Fitting a helical minibinder to a DUF4142 protein

How does a small protein grip a surface where greasy and charged side chains lie side by side? This site, on a DUF4142 domain-containing protein from Adhaeribacter, mixes alanine, valine, isoleucine and methionine with lysine, arginine and glutamate. A binder has to cover the nonpolar patches without stranding charges away from water.

The target sequence is: MNKLLLRRKILFLLLAALGATSCDDDDDDNDPKLTVQEFMQQAAASDMFEITTGGLAAQKGVMAEVKTFGAMLVTDHTKSSAELRTLATQKNVALPNPVPLPADKQQKVTTLQGQNGSAFDRQFAQMQVDAHEEAIDLFEDADEDITDTEVQAFVDKTLPVLRMHLQEAKKLEDMTD

The 73-residue starting binder is: SLSEEEITFLKASIILELFYQIQGLVESAEEKIESIFSDEAKQDEVERLIEKYDETKDVDAFFDEVEAWLRSQ

Backbone model:
Amino acid sequence: MNKLLLRRKILFLLLAALGATSCDDDDDDNDPKLTVQEFMQQAAASDMFEITTGGLAAQKGVMAEVKTFGAMLVTDHTKSSAELRTLATQKNVALPNPVPLPADKQQKVTTLQGQNGSAFDRQFAQMQVDAHEEAIDLFEDADEDITDTEVQAFVDKTLPVLRMHLQEAKKLEDMTD
Amino acid sequence: SLSEEEITFLKASIILELFYQIQGLVESAEEKIESIFSDEAKQDEVERLIEKYDETKDVDAFFDEVEAWLRSQ
Repeated sequence: MNKLLLRRKILFLLLAALGATSCDDDDDDNDPKLTVQEFMQQAAASDMFEITTGGLAAQKGVMAEVKTFGAMLVTDHTKSSAELRTLATQKNVALPNPVPLPADKQQKVTTLQGQNGSAFDRQFAQMQVDAHEEAIDLFEDADEDITDTEVQAFVDKTLPVLRMHLQEAKKLEDMTD
Repeated sequence: SLSEEEITFLKASIILELFYQIQGLVESAEEKIESIFSDEAKQDEVERLIEKYDETKDVDAFFDEVEAWLRSQ
């Protein structure tokens, strides 16, 4: 609900800021393509967030379904993070050690650390829906913009997992309402 | 023997510590493994599996071997 409103507000503000121009092919033609380096850095940060918050949920979650989902996020995103680092080495892309979390993601981790009980479970589920929609958008952008065949294979392998996680997160959001 | 729930959470705990080691957030997973398992033989086996991962970089094999080992406990 709020995510859809936030996305529509962002799109509305962009259209309002560009209101004298066509938003059609010109906007698409001028948008910079996602680079391999940008994709890998953002995918690594996404994995760091999911592993960190998944670990919190496995420890602090109240509902068994929340704890189990947290454990799955740790397992699946650690796998994708390890594969991503191998691919980064092959593509001569430097990834930080450790991967930093963006400030907004760090604040979400801090929020979850301060919450307990059903409030934790509800906030965690909501954050996971948002984070996985963002991750899917990133991976779909990589599919469109990046032609490297090994990156394409990584995207093809990972997108189904992200989509399954999103569906589980939506179930948890409904259960924690 | 370990329940399915215990296997799931212990597997995730071992994997999380490997992840922190890969990120350079800890020098090695050994200290955290010692906090998870008090039995020295179990500590040694988890460390052996992590060392095998360091040699092979085969994450799928590591996950499968950790799970198989936990199920044997």

All structures and binding outcomes here are computed, and would need experiments to confirm them. Each mutant is built on and compared with the best design so far, called the template.

What happens with valine in place of Ala12 and aspartate in place of Leu16? These residues of the binder's first helix rest on the target's Ala71 and Val74, respectively. The mutant ranks far worse, with no reliable pose. A charge on a nonpolar patch is a plausible cause, though valine could also crowd the fit.

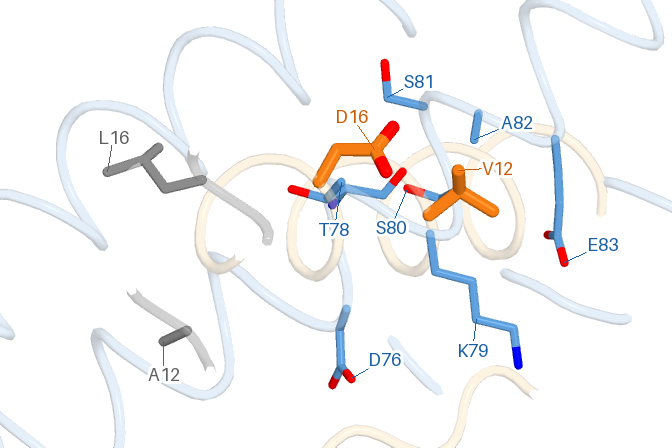
Val12 and Asp16 laid onto the template's pose with target Thr78, Lys79 and Ala82 drawn; in close-ups, old side chains are gray, new ones orange and target residues blue. In every panel, a dashed line is a polar contact in that particular model; only those that persist from model to model count as bonds in the text.

How about glycine in place of Ile15 and leucine in place of Lys57? Ile15 lies against the target's Thr75 and Thr78, while Lys57 has no steady partner. The pair is predicted to be severely damaging, and the binder finds no settled position. Glycine removes a packing side chain and tends to weaken helices, making it the likelier culprit.

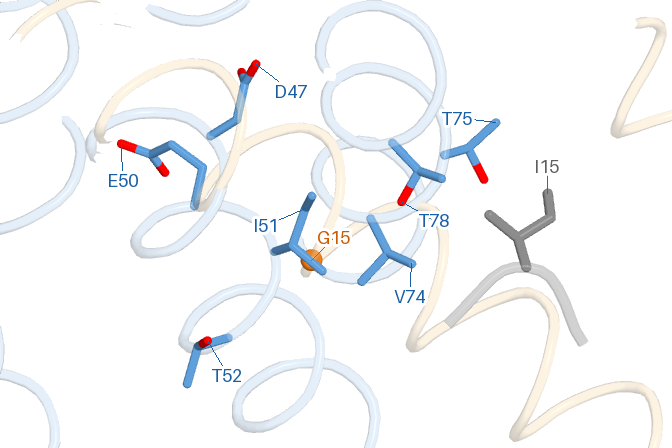
Gly15 laid onto the template's pose, with target Val74, Thr75 and Thr78.

What of phenylalanine in place of Tyr53 and leucine in place of Asp60? Tyr53 grazes the target's Ala82, and Asp60 forms a salt bridge with its Lys79 while sitting near the like-charged Glu83. By the model, this mutant is much less likely to bind, and its placement is uncertain. Losing the salt bridge may outweigh any relief from repulsion.

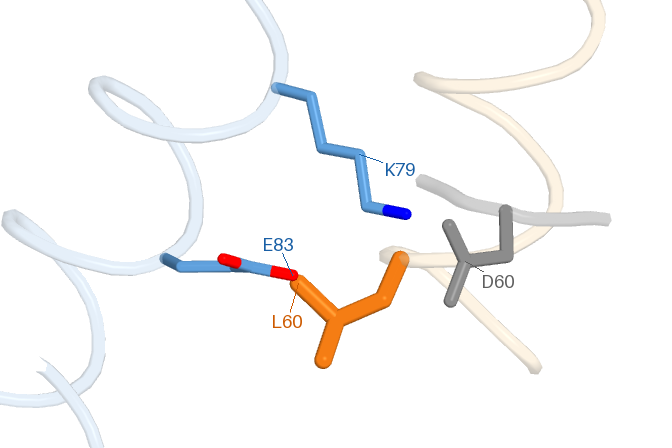
Leu60 laid onto the template's pose, with target Lys79 and Glu83.

What follows from tyrosine in place of Gln21, glutamate in place of Ser28 and leucine in place of Lys57? None of the old residues touches the target steadily. The mutant ranks better and becomes the template. Leu57 now meets the target's Ala82, while Tyr21 and Glu28 make no steady contact. The added nonpolar packing may help, though the three substitutions share the credit.

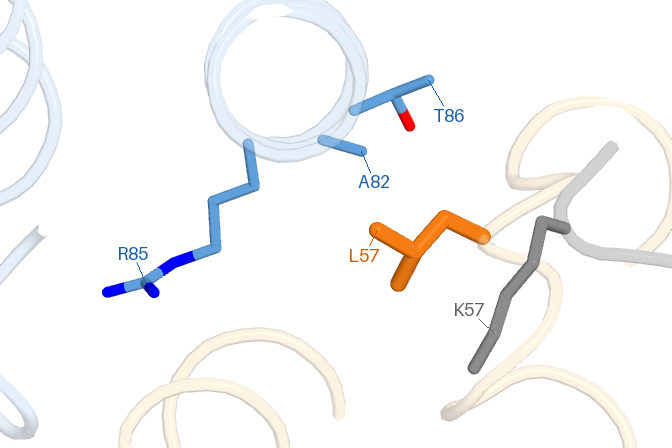
Leucine in place of Lys57, with target Ala82, Arg85 and Thr86.

How does the binder fare with glutamine in place of Leu16, leucine in place of Tyr20 and lysine in place of Ala41? Leu16 by now sits against the target's Ile51, Tyr20 brushes its Thr52, and Ala41 has no regular contact. The set ranks far worse and yields no dependable pose. As with aspartate earlier, a polar residue at 16 may suit its greasy surroundings poorly.

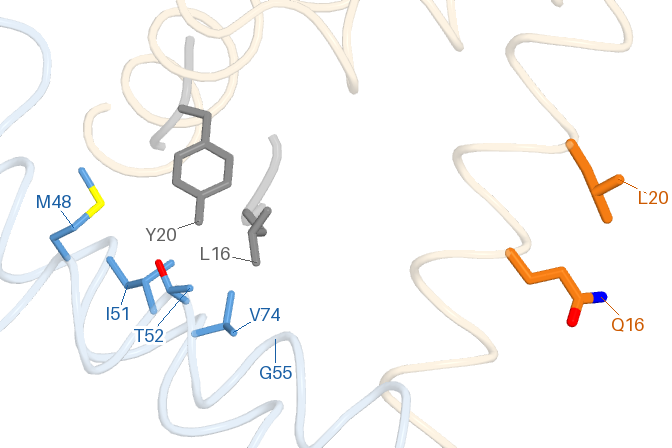
Gln16 and Leu20 laid onto the template's pose, with target Ile51, Thr52 and Val74.

And serine in place of Ala12, with leucine in place of Phe19? Ala12 touches the target's Ala71, and the Phe19 ring spans its Met48, Ile51 and Ser81. The predicted damage is large, leaving no trustworthy complex. Serine brings a hydroxyl to a nonpolar contact and leucine covers less surface than a ring, so either could be responsible.

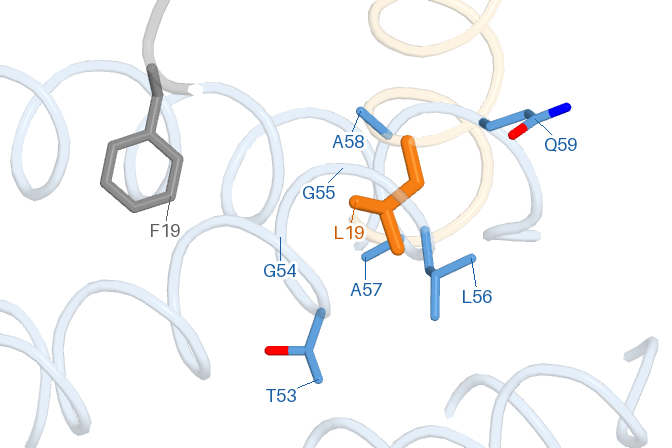
Leu19 laid onto the template's pose, with target Gly55, Leu56 and Ala58.

What do alanine in place of Ser13 and leucine in place of Glu30 do? Neither old residue has a lasting contact with the target. The pair is predicted to be advantageous and is carried forward. Leu30 lies against the target's Leu6 and Arg7, near its N terminus, where leucine can plausibly pack on both a nonpolar neighbor and arginine's carbon chain. Ala13 makes no steady contact but may stabilize its helix.

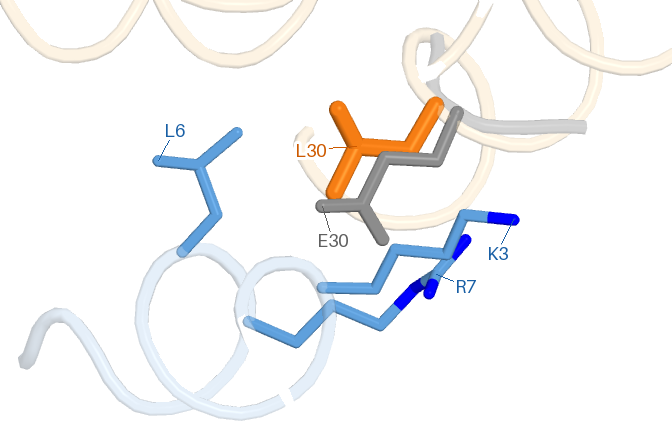
Leucine in place of Glu30, with target Lys3, Leu6 and Arg7 and the old binder laid onto the new pose.

What comes of aspartate in place of Glu27 and glutamate in place of Leu30? Glu27 only skims the target's Arg7, while Leu30 holds the contacts just described. The mutant ranks far worse, with no convincing pose. Lost leucine packing could explain this, as could aspartate's poor fit in helices.

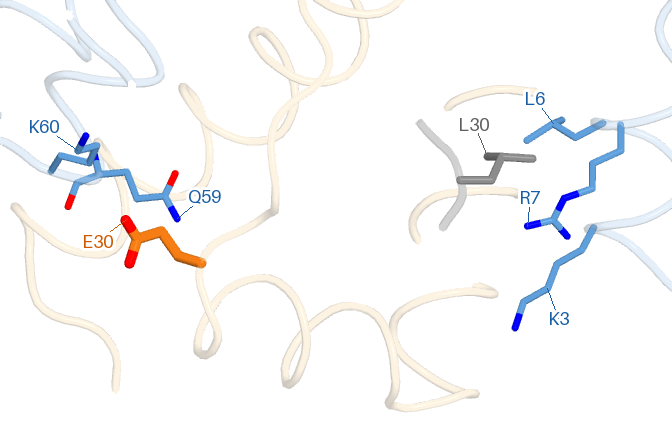
Glu30 laid onto the template's pose, with target Lys3, Leu6 and Arg7.

What if glutamate in place of Leu30 comes with serine in place of Glu28, which has no steady target contact? By the model, binding is again much less likely. The binder shifts: Glu30 finds no partner, Ser28 grazes the target's Gln59, and the binder's Tyr20 loses a hydrogen bond to target Thr52. Glu30 is common to both setbacks, which points to the value of leucine there without isolating it.

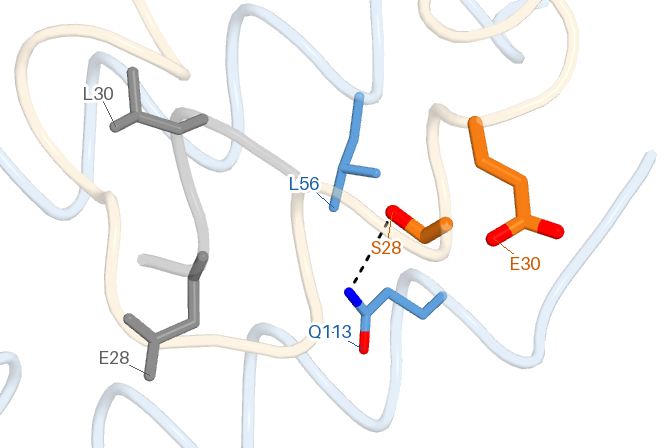
Glu30 and Ser28, with target Leu56 and Gln113 and the old binder laid onto the new pose.

How do alanine in place of Glu17 and leucine in place of Tyr20 perform? Glu17 has no steady partner, whereas Tyr20 makes that hydrogen bond to the target's Thr52. The mutant ranks better and takes over as template. Neither new residue touches the target consistently, but the pose moves. The binder's Tyr21 now packs on target Leu4 and Arg8, with a backbone hydrogen bond to Arg8, while Leu16 leaves target Ile51 and Val74. The benefit may come from this repositioning. It also suggests that Leu20 was not the main problem when it accompanied Gln16.

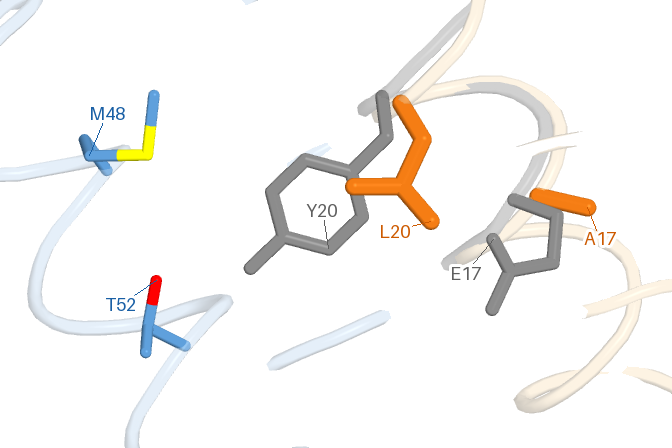
Leu20 and Ala17, with target Met48 and Thr52.

What about arginine in place of Tyr21 and glutamine in place of Phe63? Tyr21 has the contacts just gained, and Phe63 rests on the target's Thr75 and Lys79. The pair is predicted to be tolerated, ranking about level, so the template stays. Arg21 makes no steady contact, but Gln63 hydrogen-bonds to Lys79, and the binder's Leu57 and Val59 reach target Arg85 and Thr78, respectively. These gains may offset the lost aromatic packing.

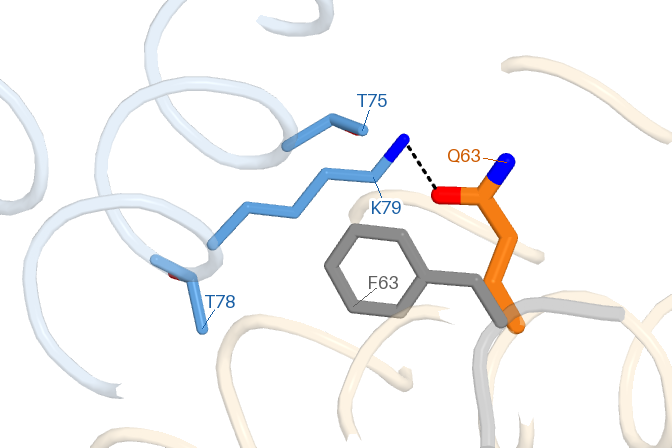
Glutamine in place of Phe63, with target Thr75, Thr78 and Lys79.

What is the effect of methionine in place of Phe19 and serine in place of Gln23? Phe19 covers the target's Met48, Ile51, Thr78 and Ser81. Gln23 packs on target Met48 and Pro98 and hydrogen-bonds to the backbone of Val99. The mutant ranks far worse. In a shifted pose, Met19 keeps only Ile51 and Ser81, and Ser23 merely brushes its neighbors. Serine is probably too short to replace glutamine's grip on the target loop.

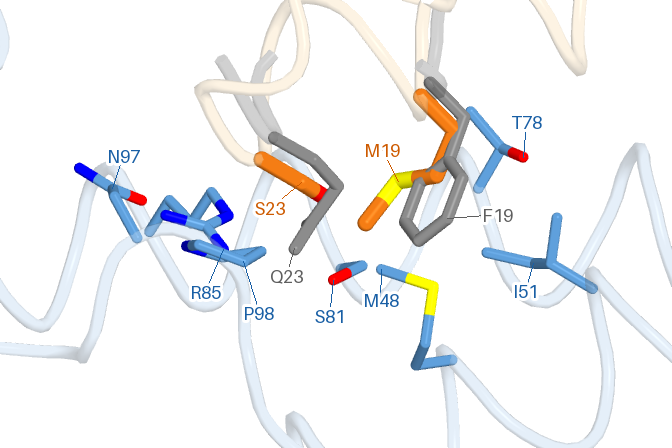
Met19 and Ser23, with target Met48, Ile51, Ser81 and Pro98.

How does the model judge tyrosine in place of Phe9, glutamate in place of Tyr53 and tryptophan in place of Phe63? Phe9 nestles among the target's Ala58, Lys67, Thr68 and Ala71, Tyr53 skims its Ala82, and Phe63 lies on its Thr75 and Lys79. The trio is predicted to be severely damaging, and no clear pose emerges. The larger aromatics may not fit, though the new charge at 53 could also matter.

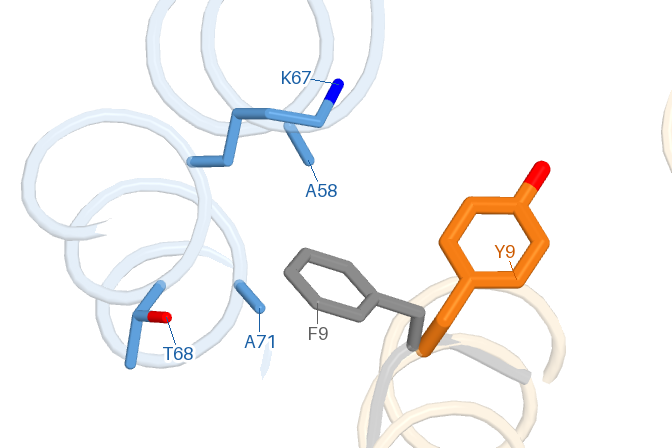
Tyr9 laid onto the template's pose, with target Ala58, Lys67, Thr68 and Ala71.

What happens with leucine in place of Phe9, asparagine in place of Phe19 and phenylalanine in place of Tyr21? The old rings cover, respectively, the target's patch around Ala71, its patch around Ile51, and its Leu4 and Arg8. The mutant ranks about the same and is not adopted. Leu9 retains only target Lys67, and Phe21 has no steady contact. Asn19 keeps Ile51 and hydrogen-bonds to Thr78, while the binder's Ala12 and Leu16 settle onto target Val74. These contacts may compensate, so neither Phe9 nor Phe19 appears indispensable.

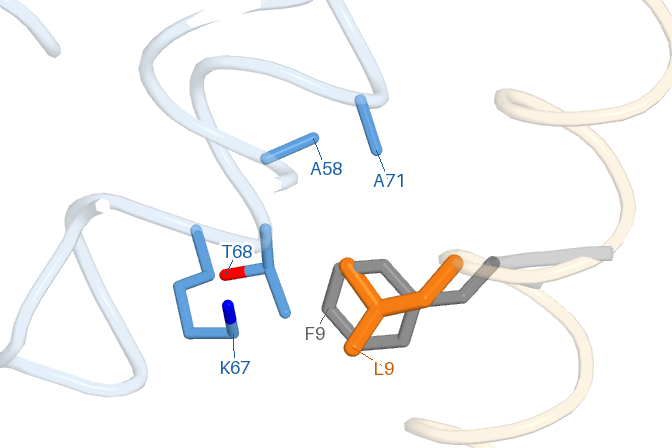
Leucine in place of Phe9, with target Ala58, Lys67, Thr68 and Ala71.

And lysine in place of Asp54, with isoleucine in place of Asp60? The aspartates form salt bridges with the target's Arg7 and Lys79, respectively. By the model, this mutant is less likely to bind. Lys54 has no steady partner, Ile60 only packs against Lys79, and the binder's Tyr21 loses its hold on target Leu4 and Arg8. Nonpolar contact seems not to repay the lost charge pairing.

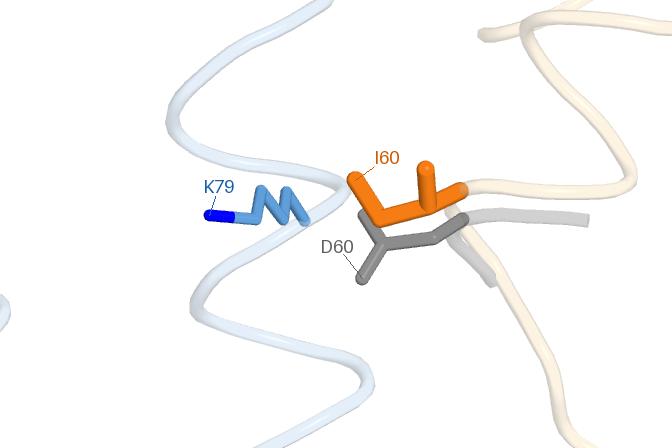
Isoleucine in place of Asp60, with target Lys79.

What results from lysine in place of Gln23, asparagine in place of Leu30 and methionine in place of Tyr53? Gln23 holds the target's Met48, Pro98 and Val99, Leu30 now sits on its Asn2 and Leu5, and Tyr53 grazes its Ala82. The mutant ranks far worse, without a credible pose. Disturbing the loop contact and the N-terminal packing together may be too much, but the blame cannot be divided.

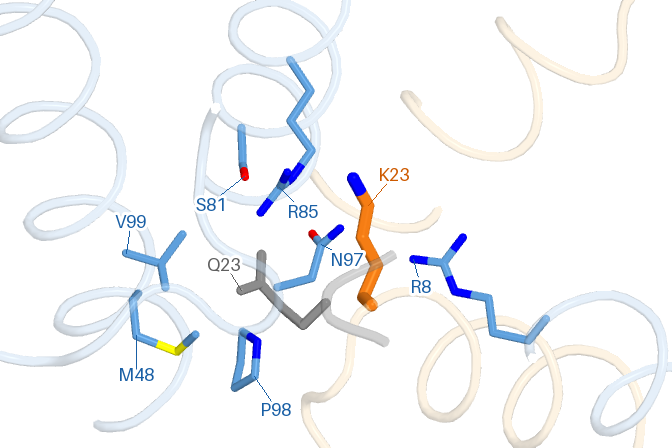
Lys23 laid onto the template's pose, with target Met48, Pro98 and Val99.

What of phenylalanine in place of Ala12 and tryptophan in place of Glu27? Ala12 rests on the target's Ala71, and Glu27 brushes its Leu5. The pair is predicted to be strongly damaging. Trp27 makes no steady contact. Phe12 reaches target Gly55, Ala58, Ala71 and Val74, but the binder's Phe9 loses Ala58, Lys67 and Thr68. The new ring may displace its neighbor, so extra contact at one position need not improve the whole.

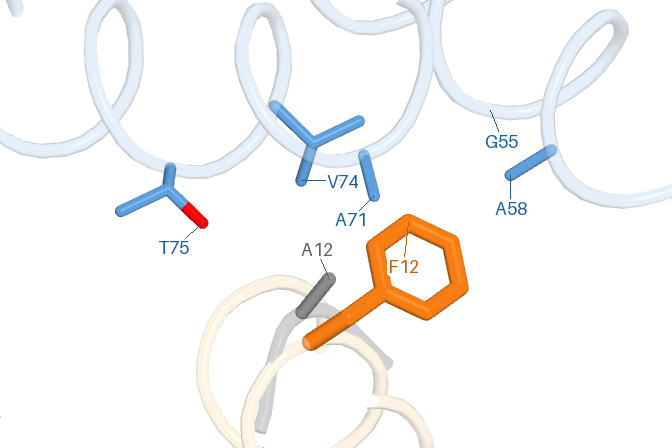
Phenylalanine in place of Ala12, with target Gly55, Ala58, Ala71 and Val74.

The best design overall carries Ala13, Ala17, Leu20, Tyr21, Glu28, Leu30 and Leu57. It ranks far better than the starting binder, and its interface is predicted with confidence.

Its sequence is: SLSEEEITFLKAAIILALFLYIQGLVEEALEKIESIFSDEAKQDEVERLIEKYDETLDVDAFFDEVEAWLRSQ

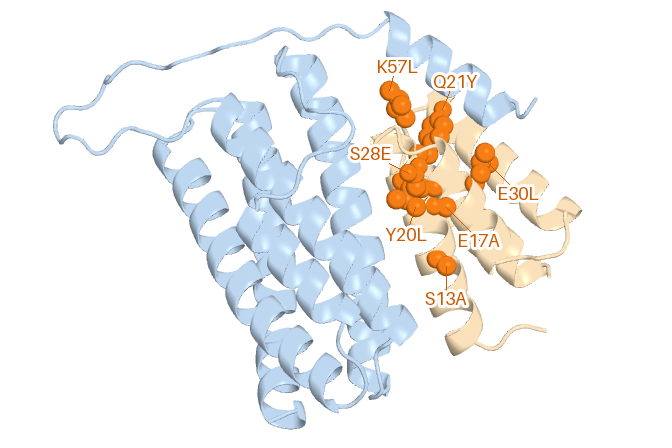
The whole final complex, with the target pale blue, the binder pale orange and side chains that differ from the start as orange spheres.

For this target, the predictions favor a largely nonpolar face on the binder's first helix: Phe9 and a small Ala12 over the target's Ala71, Ile15 against its Val74, Thr75 and Thr78, and Phe19 by its Met48 and Ile51. Gln23 supplies the reach to hydrogen-bond with the target's Val99 backbone, while Tyr21, Val26 and Leu30 offer packing surface to the target's N-terminal segment. Acidic residues suit its basic ones, with binder Asp54 and Glu55 facing Arg7, and Asp60 facing Lys79. The rings at 9, 19, 21 and 63 appear replaceable in some combinations where other contacts compensate.

The predictions disfavor mutants that replace Ala12 or Gln23, put glycine at 15, make 16 or 30 polar, or remove the charge at 60. Because every substitution came with others, these are preferences inferred from combinations.